Student: The target is a thiol-disulfide oxidoreductase from an unclassified Bdellovibrionales bacterium, possibly just one domain: MDKLTILYDGKCFMCENRVRHFLKLDKANVLTGQDYTQAEFDVSVYHLKMSDVDKYMHSIDSQGNVYQGIDTFIEIFKRIPKYKTLSRLLKLPLIKTIAQGFYHILAVYIRPRLPKRNCSKNVCQ

The starting binder is this nanobody: QVQLQESGGGLVQAGGSLRLSCAASGSIYDIHQAGWYRQAPGKQREFVAISFEKGTNYAGSVKGRFTISRDNAKNTVYLQMNSLEPEDTAVYYCNVLANRRDYWGQGTQVTVSA

Structure prediction before any mutation:
Amino acid sequence: MDKLTILYDGKCFMCENRVRHFLKLDKANVLTGQDYTQAEFDVSVYHLKMSDVDKYMHSIDSQGNVYQGIDTFIEIFKRIPKYKTLSRLLKLPLIKTIAQGFYHILAVYIRPRLPKRNCSKNVCQ
Amino acid sequence: QVQLQESGGGLVQAGGSLRLSCAASGSIYDIHQAGWYRQAPGKQREFVAISFEKGTNYAGSVKGRFTISRDNAKNTVYLQMNSLEPEDTAVYYCNVLANRRDYWGQGTQVTVSA
Repeated sequence: MDKLTILYDGKCFMCENRVRHFLKLDKANVLTGQDYTQAEFDVSVYHLKMSDVDKYMHSIDSQGNVYQGIDTFIEIFKRIPKYKTLSRLLKLPLIKTIAQGFYHILAVYIRPRLPKRNCSKNVCQ
Repeated sequence: QVQLQESGGGLVQAGGSLRLSCAASGSIYDIHQAGWYRQAPGKQREFVAISFEKGTNYAGSVKGRFTISRDNAKNTVYLQMNSLEPEDTAVYYCNVLANRRDYWGQGTQVTVSA
């Protein structure tokens, strides 16, 4: 499989841990992470703006092609034997459309509703 | 431990050419990308050129004048700089993303005189 660079927010512990999980499963050493928040780094090298990389997870292949959102997960999963079958399923138009819909629902509906579930001190119910 | 050594900088007249080299040494098993950045006095470091395994990209200000290339057998990346202008005067830094780590060189000075 071709090499893939995953752009991640190094100031976000959970974002970094997600990428670290994928790297641990990468037996062929074709995945790597690039922290886009480092002062020396310039996202324009990939024809991207910081506002773009903050919205969706991005990745870059060996040709410089950029992937985002569900396409990034498909590319990551293709390169991990444990997730290879899932990547094949996500490539199917119907399944990909459903997955994109769930991703959109999570971003639009679930994130705004999380304050109700995150009122841990006094319970917001 | 990977170490990067830049060379090929110096003083050149406007319109001239230079070829920068960045040799990577140490235990290298996986190069994802390699590139060049530059920093002029009093300015922020800026992207110049990048080489992926199969593709390249350039900053708009150098496109058509600079060419990045790689010699994987020598673990070396080159920057051929043609039609140099005084505005290209800067310290040029090599950057390599390899072994799941981001490496930077010490820099080499390029000075373009009018």

With both chains numbered sequentially, rather than by an antibody scheme, where is the site?

Tutor: It spans the target's strand residues Leu4, Thr5, Leu31 to Gln34 and Ile60, helical Leu23 and Ser44 to Tyr46, and nearby loops. All structures and outcomes here are computed and may not reflect real binding. Each variant is compared with the template, the best design so far.

Student: What is the verdict on the binder's Arg100Lys, in CDR3?

Tutor: Detrimental, in the prediction. Arginine forms a salt bridge with target Asp26 and hydrogen bonds to Asn29 and the backbone of Leu23, Asp26 and Leu31. Lysine keeps the bridge but, of those hydrogen bonds, only the one to Leu31. Charge alone apparently cannot replace arginine's branched array of donors.

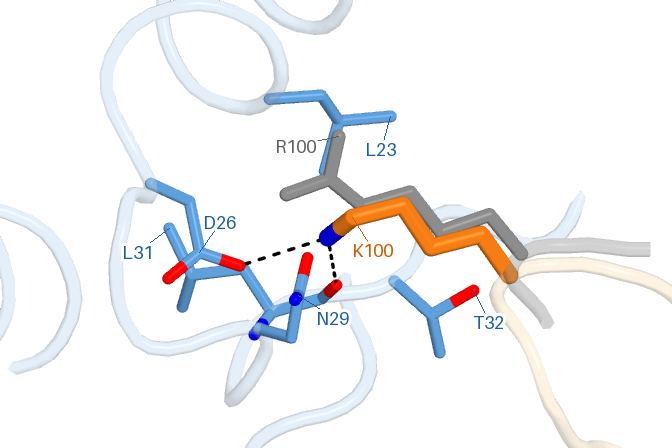
Arg100Lys near target Leu23, Asp26 and Asn29, with the old side chain gray, the new one orange and target residues blue. Dashes in these pictures mark polar contacts in a single prediction; a bond that most other predictions lack is treated as absent in the text.

Student: Does the binder bind better with Ile50Phe, in CDR2?

Tutor: No, it is predicted to bind worse. Both side chains rest against target Val45, but binder His32 loses its hydrogen bond to the backbone of target Val30. The bulkier ring may nudge the interface out of register.

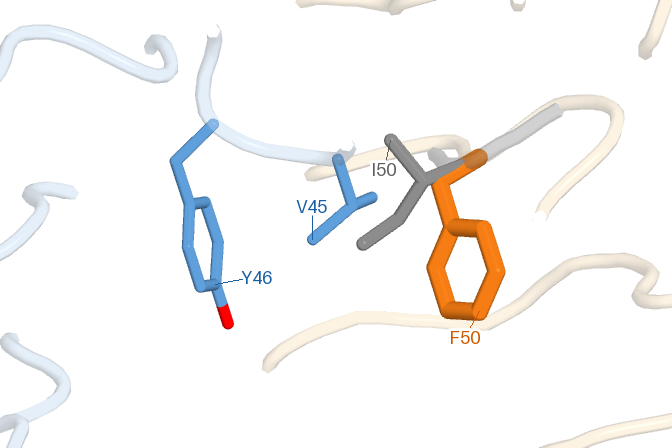
Ile50Phe beside target Val45 and Tyr46.

Student: What consequence does Arg100Gly have?

Tutor: Expected binding becomes weaker, and the binder's placement is uncertain. Glycine has no side chain to reach target Asp26 or Asn29, which probably removes an anchor.

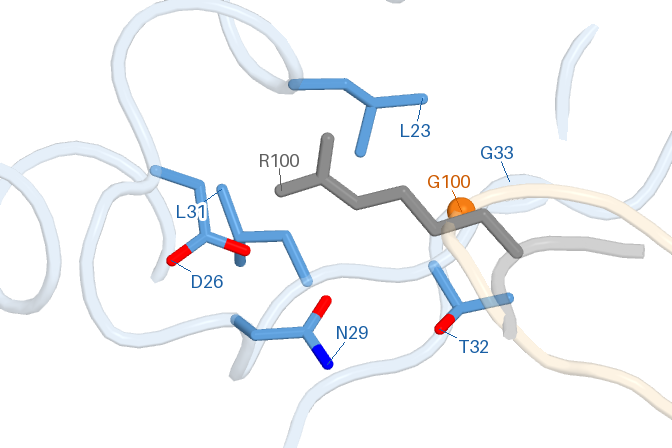
Arg100Gly near target Asp26, Asn29 and Leu31.

Student: And the verdict on Asp30Asn, in CDR1?

Tutor: Predicted to be beneficial, so it enters the template. Aspartate pairs with target Lys3, whereas the neutral amide hydrogen bonds to the side chain and backbone of target Asn29. Binder His32 also gains a bond to the target's Leu4 backbone. The lost salt bridge may be dispensable because binder Glu53 also pairs with Lys3.

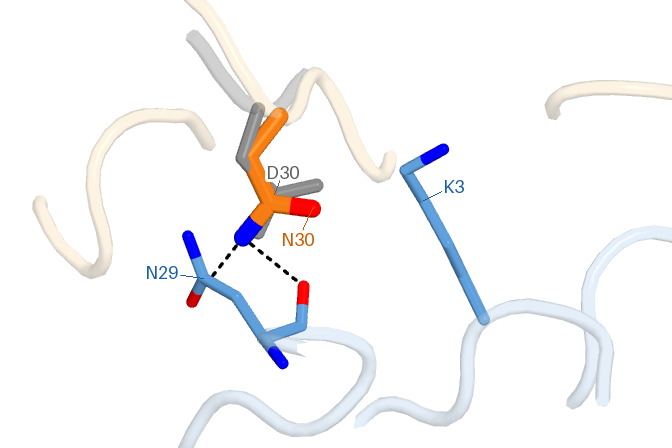
Asp30Asn with target Lys3 and Asn29.

Student: Is binding better with Leu97Phe, in CDR3?

Tutor: No, far worse in the model. Leucine lies against target Thr5 and Thr32, while the phenylalanine variant finds no reliable position. A rigid ring is perhaps too large against these strands.

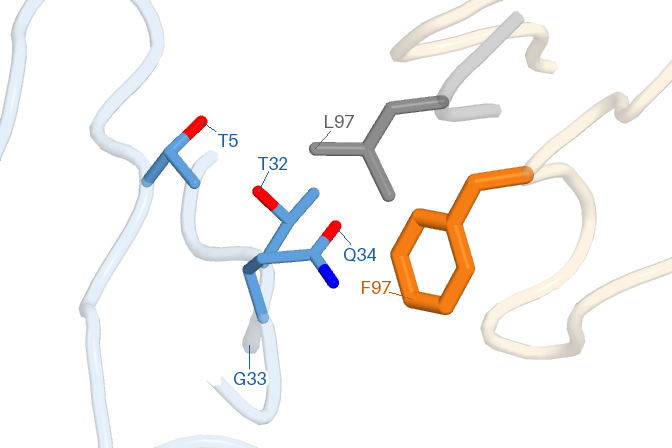
Leu97Phe near target Thr5 and Thr32.

Student: What does Lys54Gln, in CDR2, do to binding?

Tutor: Predicted binding becomes much weaker, with no clear docking. Lysine contacts target Gln63 and makes a backbone hydrogen bond with Ser62. Glutamine could make that bond too, so the contacts don't explain the loss.

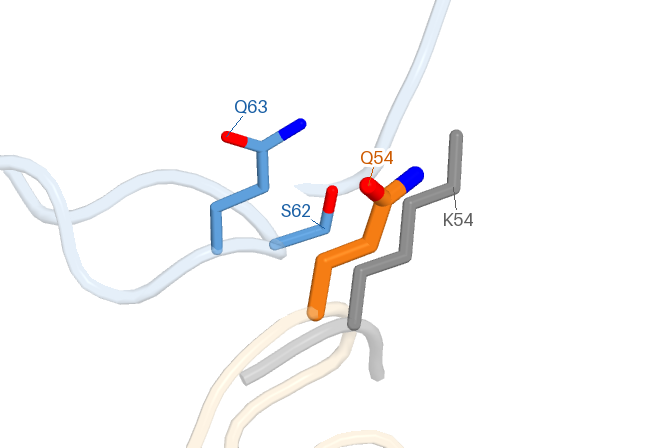
Lys54Gln, laid onto the template's pose, beside target Ser62 and Gln63.

Student: Your verdict on Phe52Ile, also in CDR2?

Tutor: Strongly detrimental, as modelled. The ring nestles among target Tyr46, Ile60, Gln63 and Gly64, and with isoleucine the complex is poorly defined. A shorter, branched side chain probably cannot span that patch.

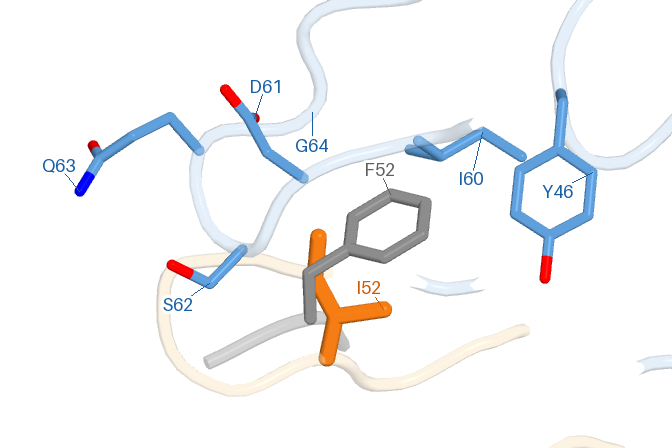
Phe52Ile among target Tyr46, Ile60, Gln63 and Gly64.

Student: Does His32Phe, in CDR1, improve binding?

Tutor: Yes, by prediction, and it joins the template. Phenylalanine gives up histidine's hydrogen bonds to the backbone of target Leu4 and Val30 but packs against Val30 and Leu31, as well as Lys3, Leu4 and Thr32. Binder Ala98 and Arg100 gain backbone bonds to target Thr32, though Arg100 loses its salt bridge. The new packing and bonds seem to outweigh the losses.

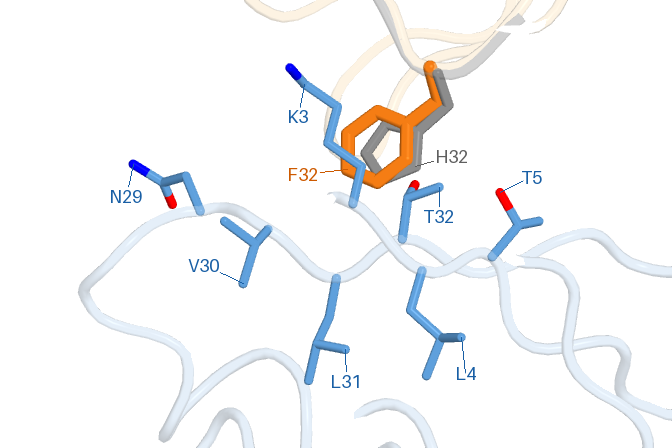
His32Phe near target Leu4, Val30, Leu31 and Thr32.

Student: What follows from combining Phe32His, Ile50Val and, in CDR3, Asp102Asn?

Tutor: Computed binding becomes stronger, and all three carry forward. His32 recovers its bonds to the target backbone, Val50 still touches target Val45, and Asn102 hydrogen bonds to target Gln34, where aspartate had no lasting contact. Arg100 regains its salt bridge. No single change can take the credit, so this doesn't show that histidine beats phenylalanine.

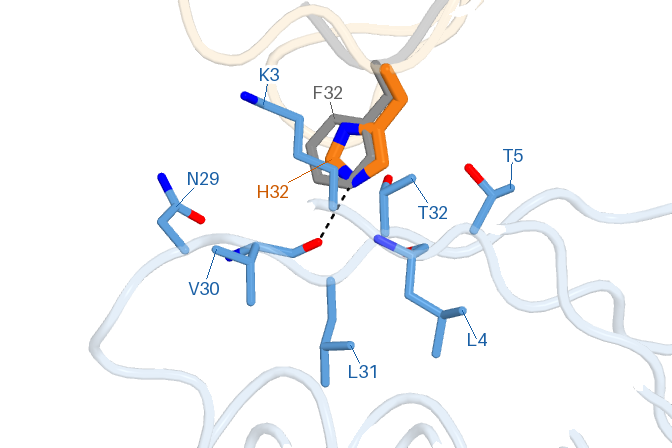
Phe32His near target Leu4, Thr5, Val30 and Thr32.

Student: What is the verdict on Arg100Ile?

Tutor: Detrimental, the model suggests. Isoleucine makes only a backbone hydrogen bond to target Thr32, and binder His32 lets go of target Leu4 and Thr5. A nonpolar side chain cannot reproduce arginine's bonds to target Asp26 and Asn29.

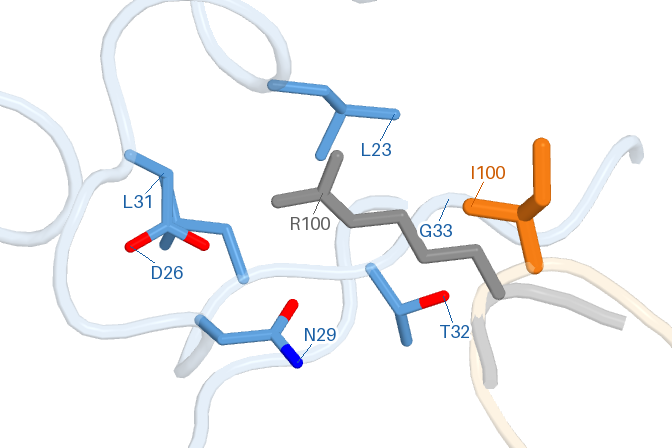
Arg100Ile near target Asp26, Asn29 and Thr32.

Student: Does the binder do better with Asn102Lys?

Tutor: No, it is expected to bind far worse, and its orientation is unresolved. Asparagine bonds to target Gln34, but the earlier aspartate managed without that bond, so lysine's length or positive charge may be the trouble.

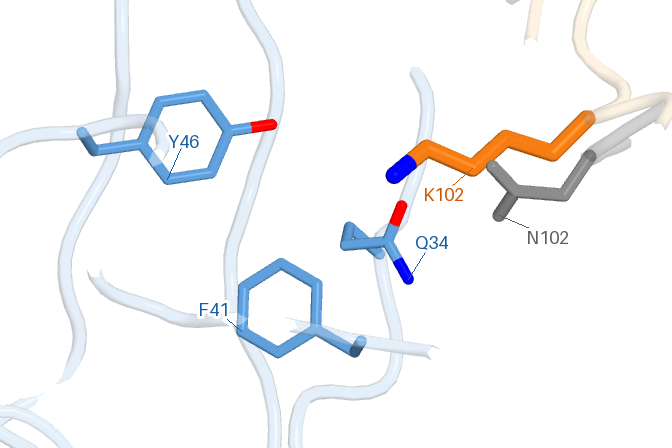
Asn102Lys, laid onto the template's pose, near target Gln34 and Tyr46.

Student: What effect does Arg100Trp have?

Tutor: Modelled binding becomes much weaker. Tryptophan still touches target Leu23 and Thr32 but loses the salt bridge and arginine's hydrogen bonds, gaining a backbone bond to Thr32 instead. Bulk seems a poor substitute for that polar network.

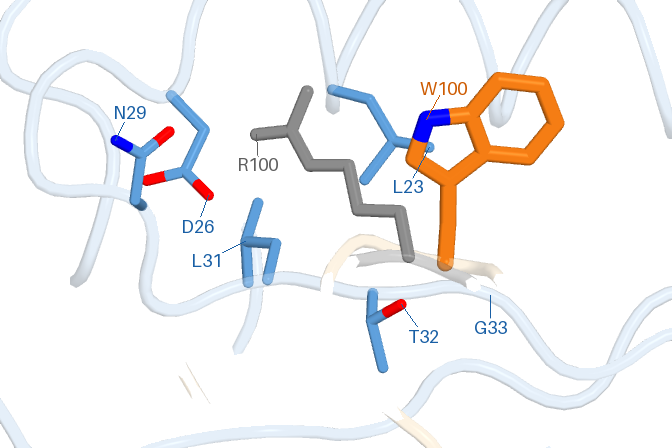
Arg100Trp near target Leu23, Asp26 and Thr32.

Student: And the verdict on Asn30Trp?

Tutor: Very detrimental, in the prediction. Asparagine bonds to the backbone of target Asn29, while with tryptophan no convincing complex emerges. The large ring may not fit beside that loop.

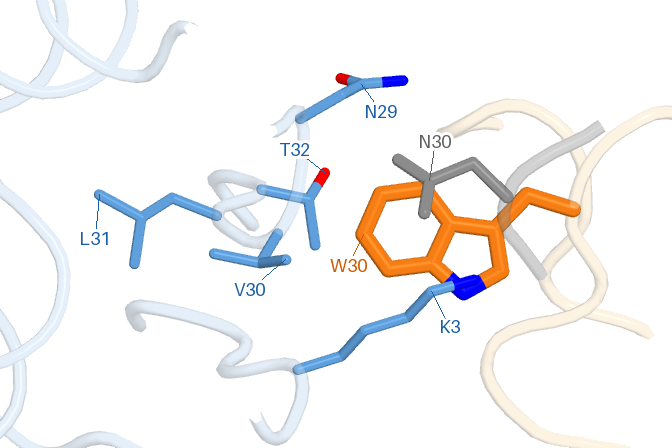
Asn30Trp near target Lys3 and Asn29.

Student: Is binding better with Ile31Gln, Phe52Leu and Arg100Tyr together?

Tutor: No, predicted binding is far worse, and the binder shifts. Ile31 only grazed target Lys3, and neither Gln31 nor Leu52 holds a contact. Tyr100 merely touches target Thr32. Losing both the Phe52 packing and the Arg100 network is a likely cause, but the shares can't be separated.

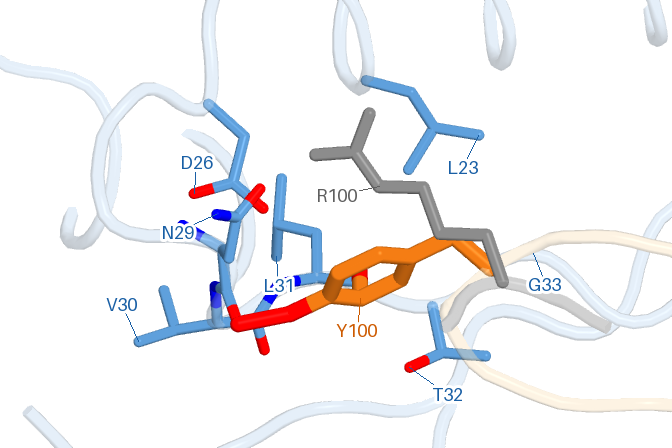
Arg100Tyr near target Leu23, Asp26 and Thr32.

Student: What does Phe52Leu do alone?

Tutor: Expected binding becomes much weaker, with no dependable placement. Like isoleucine, leucine is hydrophobic but lacks the flat ring, which the patch around target Tyr46 and Ile60 appears to need.

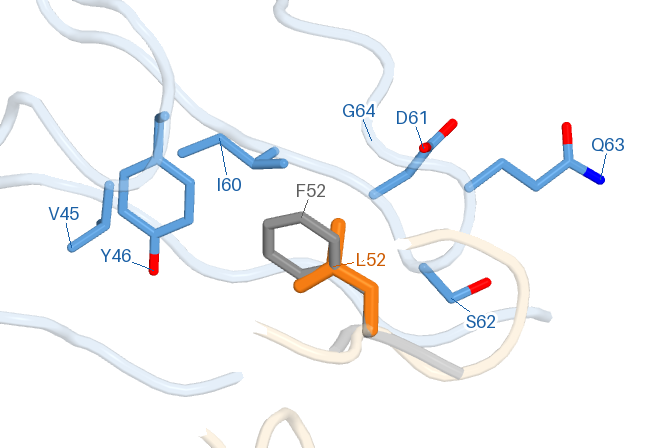
Phe52Leu among target Tyr46, Ile60 and Gln63.

Student: What is the verdict on Asn30Ser with Asn57Asp and Tyr58Leu, both in CDR2?

Tutor: Strongly detrimental, as computed. Ser30 only brushes target Lys3 and Asn29. Asp57 trades a hydrogen bond to the target's Val45 backbone for one to His47, and Leu58 loses tyrosine's faint contact with His47. Binder framework Phe47 also releases target Asp42 and Ser44. Any of the three could be responsible.

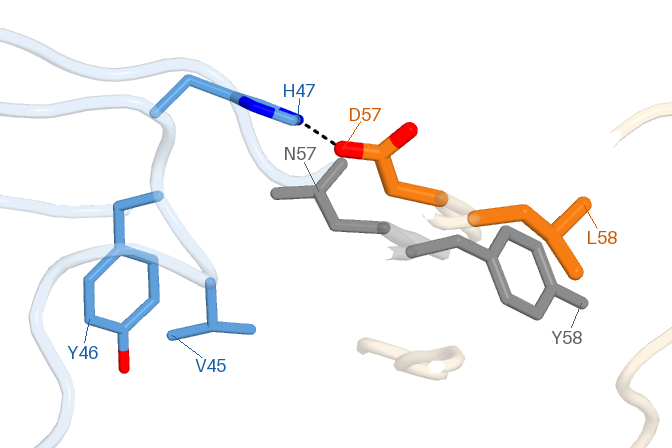
Asn57Asp and Tyr58Leu near target Val45, Tyr46 and His47.

Student: Does Asn30Lys give better binding?

Tutor: No, far worse in the prediction, and the docking is doubtful. In place of asparagine's bond to target Asn29, it brings a long, positive side chain near target Lys3, which may repel it.

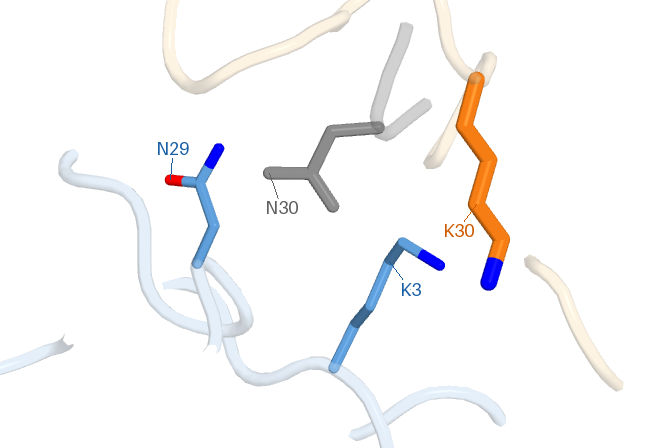
Asn30Lys, laid onto the template's pose, near target Lys3 and Asn29.

Student: Which design is best overall?

Tutor: The one carrying Asp30Asn, Ile50Val and Asp102Asn, with His32 restored. Its interface is confidently modelled, and it is predicted to bind far better than the start: QVQLQESGGGLVQAGGSLRLSCAASGSIYNIHQAGWYRQAPGKQREFVAVSFEKGTNYAGSVKGRFTISRDNAKNTVYLQMNSLEPEDTAVYYCNVLANRRNYWGQGTQVTVSA

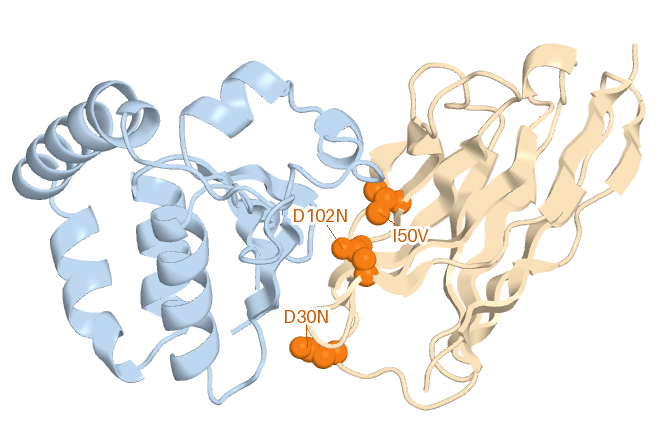
The final complex, with the target pale blue, the binder pale orange and side chains that differ from the start as orange spheres.

Student: So what does this target want from a binder?

Tutor: The predictions favor arginine at binder position 100, bonding to target Asp26, Asn29 and nearby backbone, and phenylalanine at 52, against target Tyr46 and Ile60. They favor asparagine at 30, a histidine or phenylalanine ring at 32, leucine at 97 and lysine at 54. Valine at 50 and asparagine at 102 are supported only in combination. They argue against replacing Arg100, even with lysine, and against aliphatic side chains at 52, phenylalanine at 50 or 97, glutamine at 54, tryptophan at 30, and lysine at 30 or 102.